The target was an ester cyclase from Actinomycetes.

Target sequence: MGTEENKAIIRRFVEEIPNMGNLAAADELVAGVFTLHFPNMPPIEGAQAFNEIPTAIRTAFPDLVETIEELVAEGDRVVERFTLRGTHLGEFMGIPPTGKPVSWTAMAFYRLEDGRIAECWVEANFLGLALQTGAASAARGLLT

Starting minibinder sequence: GLSMYGAIMLVQLLRQIVDALTAEANSPEQGDPEEQERLRQEAEVLKHEIDKLMEFIEREKAKQ

All structures and outcomes described here were predicted by a model, and none was measured in an experiment.

## Trial 1: L13I

What the binder mutation L13I did to predicted binding was weaken it. It moved a side-chain branch closer to the backbone of helix 1. Neither this variant nor the starting design could be placed reliably on the target, so contacts could not explain the result.

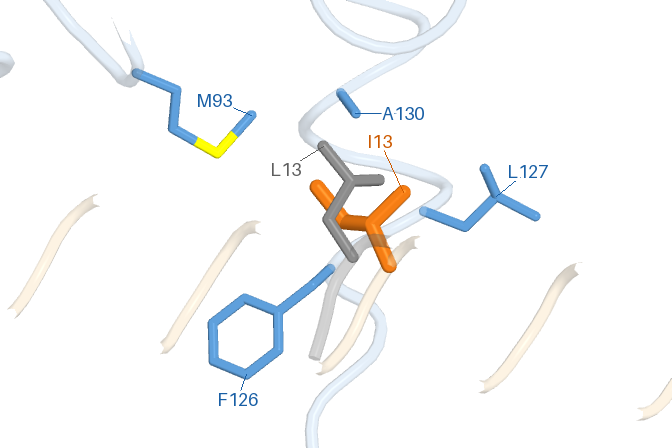
L13I near target M93, F126, L127 and A130, with the old side chain gray, the new one orange and target residues blue. Throughout, dashed lines are the polar contacts of just the one model drawn; the text goes by what most predictions agree on, which may be fewer bonds.

## Trial 2: L13F

Once L13F was introduced, the binder was predicted to bind more loosely. The larger, aromatic side chain also left the binding mode unresolved, and the starting design remained the running best.

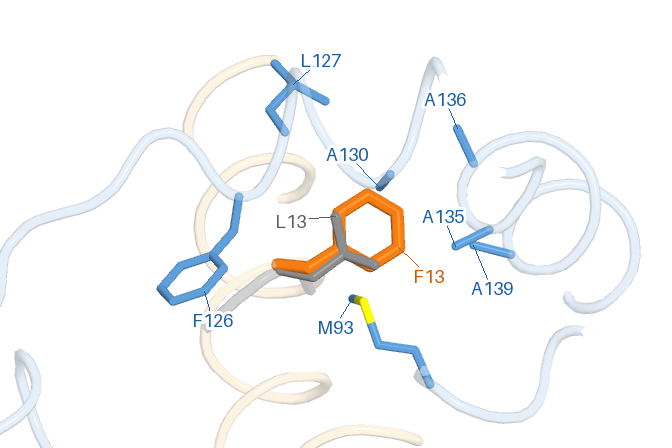
L13F with target residues including M93, F126, L127 and A130.

## Trial 3: R15Q

On the matter of R15Q, predicted binding improved. The binder now took a defined position, with Q15 on helix 1 just grazing target P39 and N40. So light a contact suggested that removing arginine's charge or bulk mattered more than anything glutamine added. R15Q was carried forward.

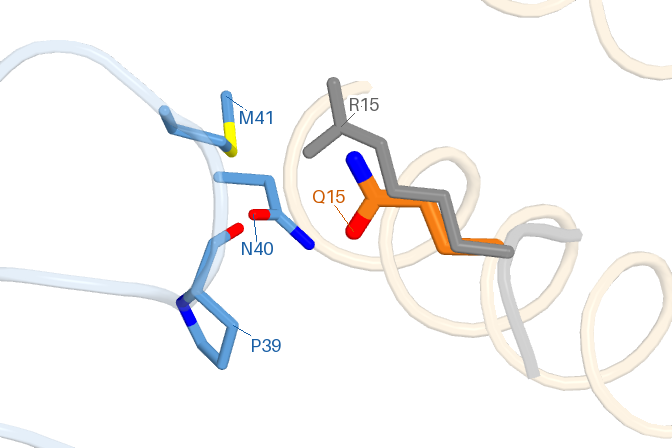
R15Q beside target P39, N40 and M41.

## Trial 4: L10K

The L10K variant was compared with the running best, and its predicted binding was judged far better. Both side chains lay against target M93 from helix 1, as lysine's long hydrocarbon stem allows, while binder E42 lost a salt bridge to target R140. These contacts did not explain the gain, though a charged tip may have suited a partly exposed site. L10K was kept.

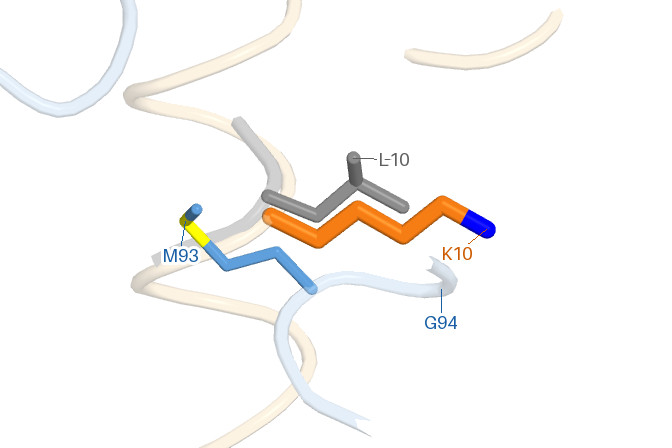
L10K beside target M93 and G94.

## Trial 5: Q12I+A20Q

What Q12I+A20Q did to modelled binding was weaken it. On helix 1, I12 still met target F38 and F126 but could not make glutamine's hydrogen bond to the target P39 backbone, a plausible cost. Position 20 stayed marginal, brushing target L127 but no longer L142. Binder I57 lost target M41, while binder E42 regained its salt bridge. Neither mutation was kept.

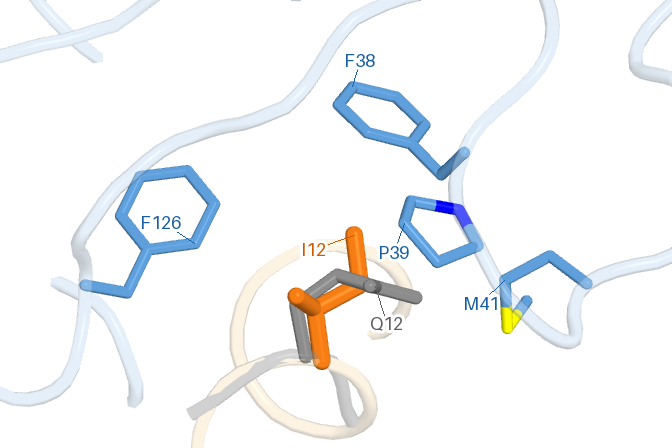
Q12I among target F38, P39, M41 and F126.

## Trial 6: E35D+L39Q

With E35D+L39Q in place, the binder was expected to hold the target more loosely. Neither helix 2 position had made a lasting contact, and afterward only Q39 skimmed target L142. The interface offered no clear explanation, and the pair was dropped.

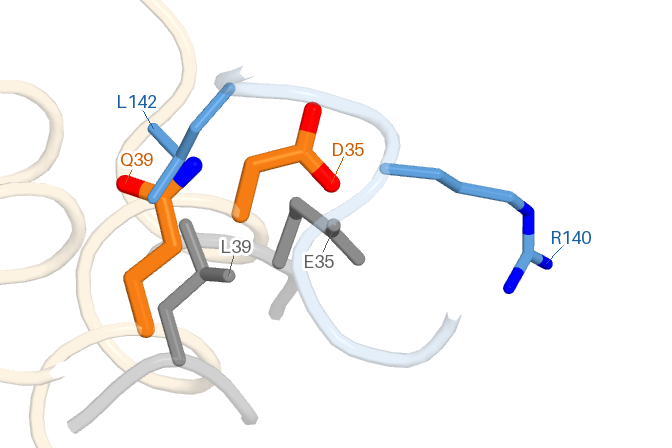
E35D+L39Q with target R140 and L142.

## Trial 7: Y5R

As for Y5R, predicted binding suffered greatly. Y5 on helix 1 had rested against target A49, E52 and I53, and with arginine no dependable complex emerged. Despite the nearby acidic residue, this patch seemed to prefer an aromatic ring to a positive charge. Y5 stayed.

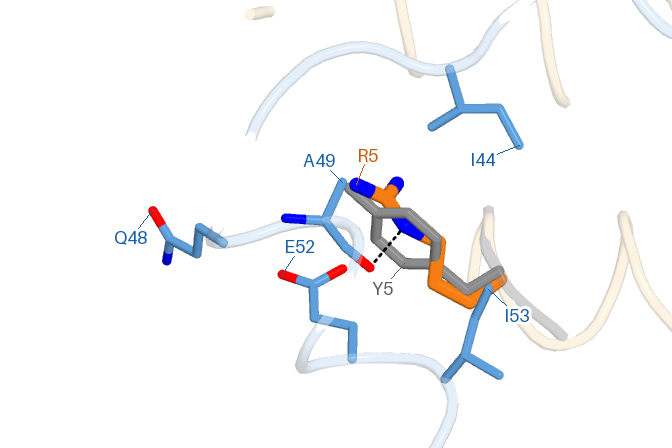
Y5R near target I44, Q48, A49, E52 and I53.

## Trial 8: M9E+K10V

Set against the running best, M9E+K10V was judged far worse in predicted binding. Binder M9 had nestled among target I53, I57, F92 and F126, and binder K10 against target M93, but the variant had no reliable placement. Putting a charge into that hydrophobic cluster was a likely cause, although valine's share could not be separated. Both were discarded.

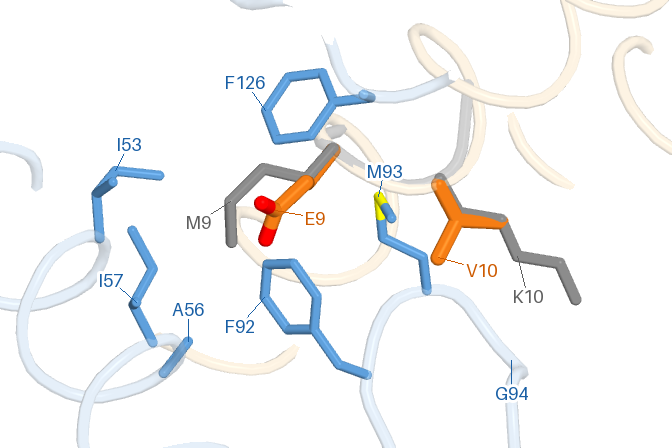
M9E+K10V laid onto the earlier design's pose, with target I53, I57, F92, M93 and F126.

## Trial 9: K61R

What K61R did to predicted binding was leave it about as it was. Either side chain reached from helix 2 to hydrogen-bond with the target P43 backbone, suggesting that both long donors could serve. The running best retained K61.

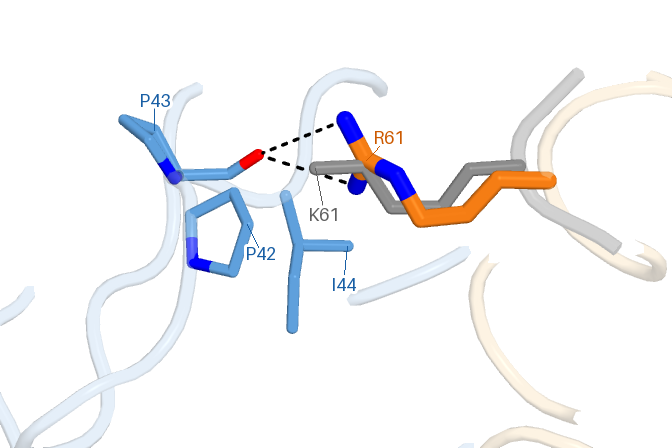
K61R beside target P42, P43 and I44.

## Trial 10: E58K

Once E58K was made, the binder was predicted to bind much as before. E58 on helix 2 had only brushed target P42, and lysine found no lasting partner. Charge appeared to matter little there, and the mutation was not kept.

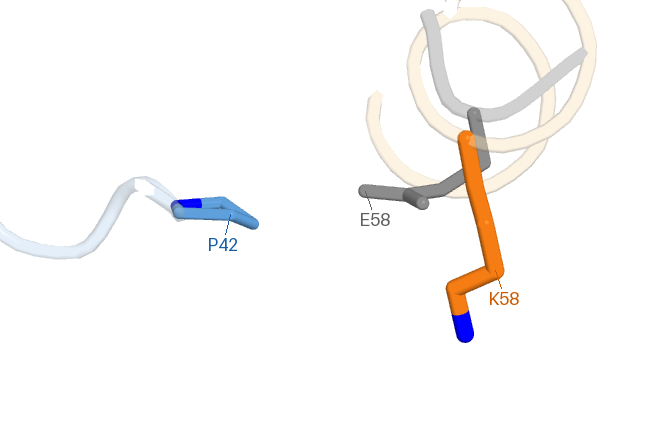
E58K near target P42.

## Trial 11: I8G+R38E

On the matter of I8G+R38E, computed binding suffered heavily. I8 on helix 1 had fitted against target F38, M41 and I44, whereas glycine scarcely reached M41. On helix 2, E38 lost arginine's faint contact with target R140. New packing by binder Y5, Q12 and M54 did not compensate. Losing isoleucine's bulk, perhaps with a loosened helix, probably mattered most, though neither mutation was tested alone. The pair was rejected.

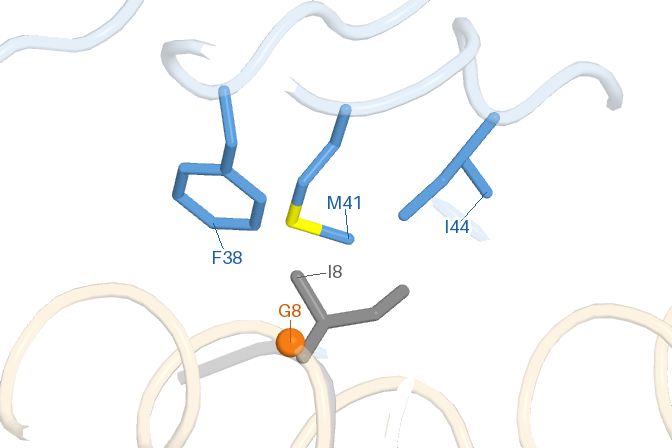
I8G with target F38, M41 and I44.

## Trial 12: V11P

The V11P variant was weighed against the running best, and its predicted binding was far worse. V11 had leaned on target M41, and with proline the binder had no well-defined position. Proline lacks the backbone hydrogen that helical bonding needs, so it probably disrupted helix 1. V11 stayed.

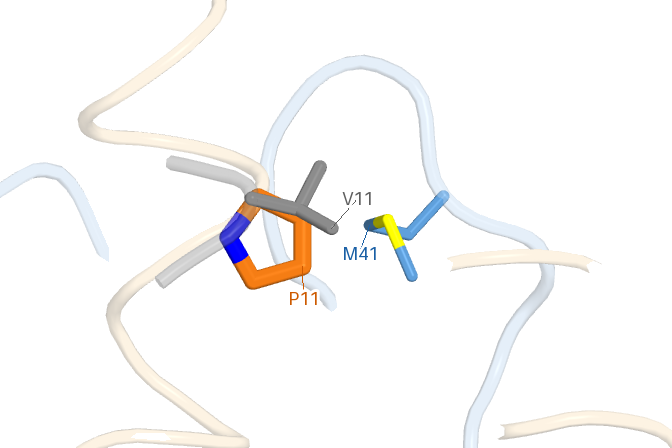
V11P laid onto the earlier design's pose, beside target M41.

## Trial 13: G6E+L46A

What G6E+L46A did to predicted binding was strengthen it. Position 6 had no persistent target contact before or after. On helix 2, A46 and V45 newly packed against target L143, and binder E42 recovered its salt bridge to target R140. Alanine may have allowed a closer approach, and replacing glycine may have steadied helix 1, but the credit could not be divided. Both were carried forward.

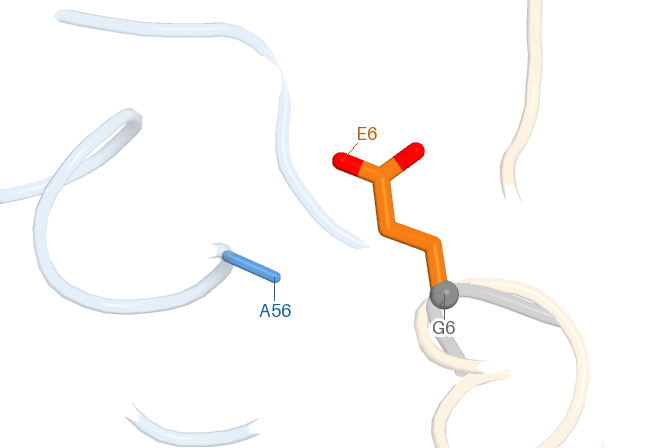
G6E near target A56.

## Trial 14: L2M+K52V

Once L2M+K52V was introduced, the binder was predicted to bind more tightly. In the binder's opening loop, M2 reached target M93, where leucine had made no regular contact. Position 52 on helix 2 engaged the target in neither form. The added methionine packing was a plausible reason, but it was not isolated. This variant became the running best.

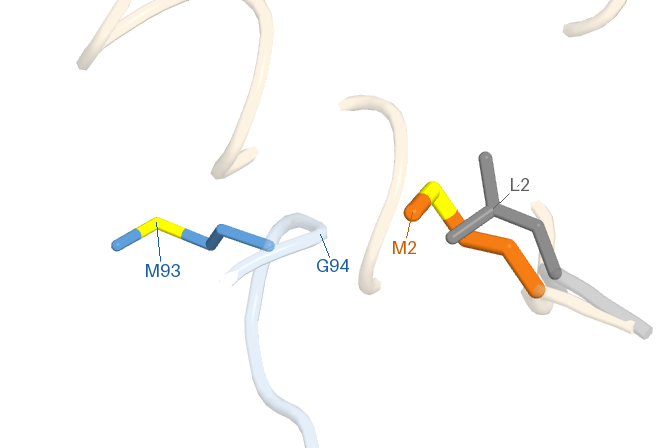
L2M beside target M93 and G94.

## Trial 15: Q12I

As for Q12I alone, predicted binding suffered. Isoleucine kept target F38 and F126 and added M41, but again gave up the hydrogen bond to target P39. Binder Q16 gained packing with target L127, while binder M2 lost target M93. Binder E6, which by now touched target F92 and hydrogen-bonded to the M93 backbone, lost both interactions. As in trial 5, hydrophobic contact apparently could not replace glutamine's polar anchor, and Q12 stayed.

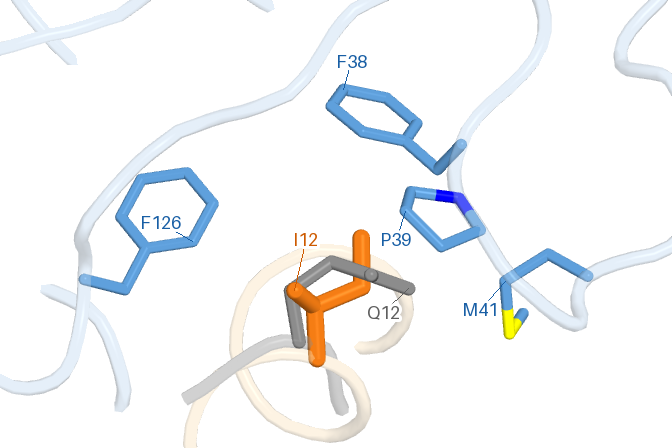
Q12I with target F38, P39, M41 and F126.

## Trial 16: V45I

Compared with the running best, V45I was judged about equivalent in predicted binding. V45 on helix 2 no longer held a consistent target contact, and isoleucine made none. Binder L13 gained packing against target L127 without evident benefit, so V45 remained.

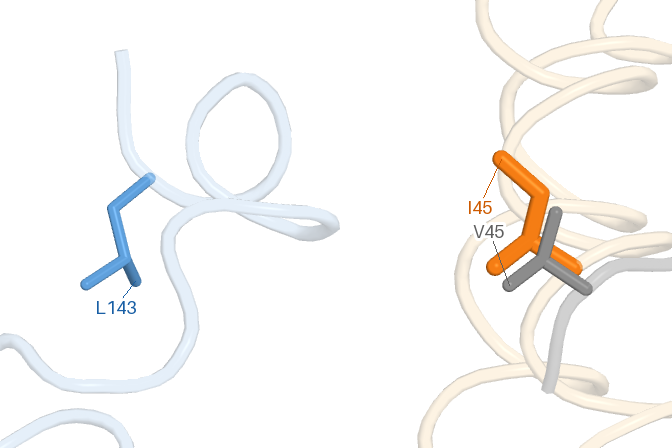
V45I near target L143.

## Trial 17: E42S+A46H

What E42S+A46H did to modelled binding was leave it essentially unchanged. Serine lost glutamate's glancing contact with target A139, and neither residue at position 46 engaged the target steadily. This stretch of helix 2 seemed to contribute little by then, and the pair was not kept.

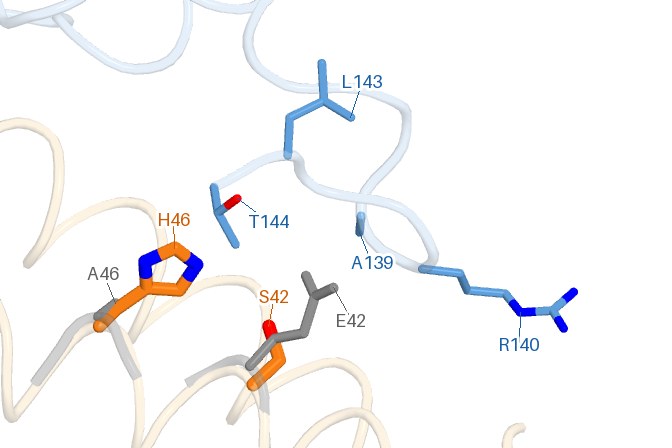
E42S+A46H with target A139, R140, L143 and T144.

## What the target wanted from a binder

The overall best came from trial 14 and carried L2M+G6E+L10K+R15Q+L46A+K52V. It was predicted to bind far better than the start, through a confidently modelled interface.

Final sequence: GMSMYEAIMKVQLLQQIVDALTAEANSPEQGDPEEQERLRQEAEVAKHEIDVLMEFIEREKAKQ

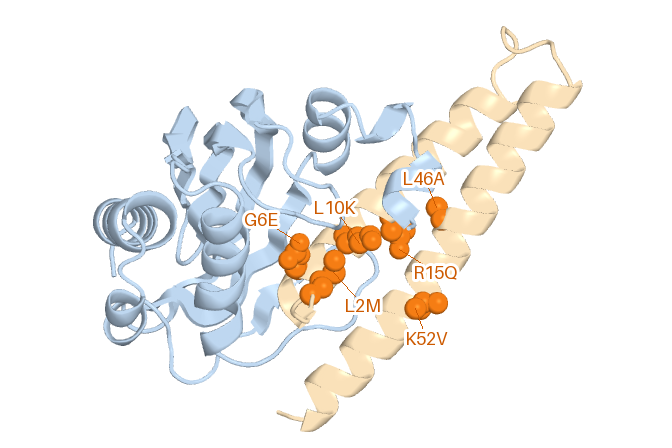
The final complex, with the target pale blue, the binder pale orange and side chains that differ from the start as orange spheres.

The predictions favored an unbroken helix 1 with a largely hydrophobic face. Aromatic Y5 covered target A49, E52 and I53, branched I8 and V11 met target M41, and M9 and L13 lay against target M93 and F126. At position 13, leucine beat isoleucine and phenylalanine, though only in the unresolved starting design. Binder M2, E6 and K10 also gathered around target M93, with lysine strongly preferred to leucine at position 10. At position 15, glutamine was preferred to arginine.

Polar side chains tied this face to the target's backbone: binder Q12 to target P39, binder E6 to target M93, and the untested binder Q16 to target A124, F126 and L127. Helix 2 added hydrophobic M54 and I57 against target M41, and either lysine or arginine at position 61 bonded to the target P43 backbone.

The predictions argued against proline at position 11, arginine at position 5 and loss of the hydrogen bond at position 12. On the less direct evidence of paired mutations, they also disfavored glycine at position 8 and a negative charge at position 9.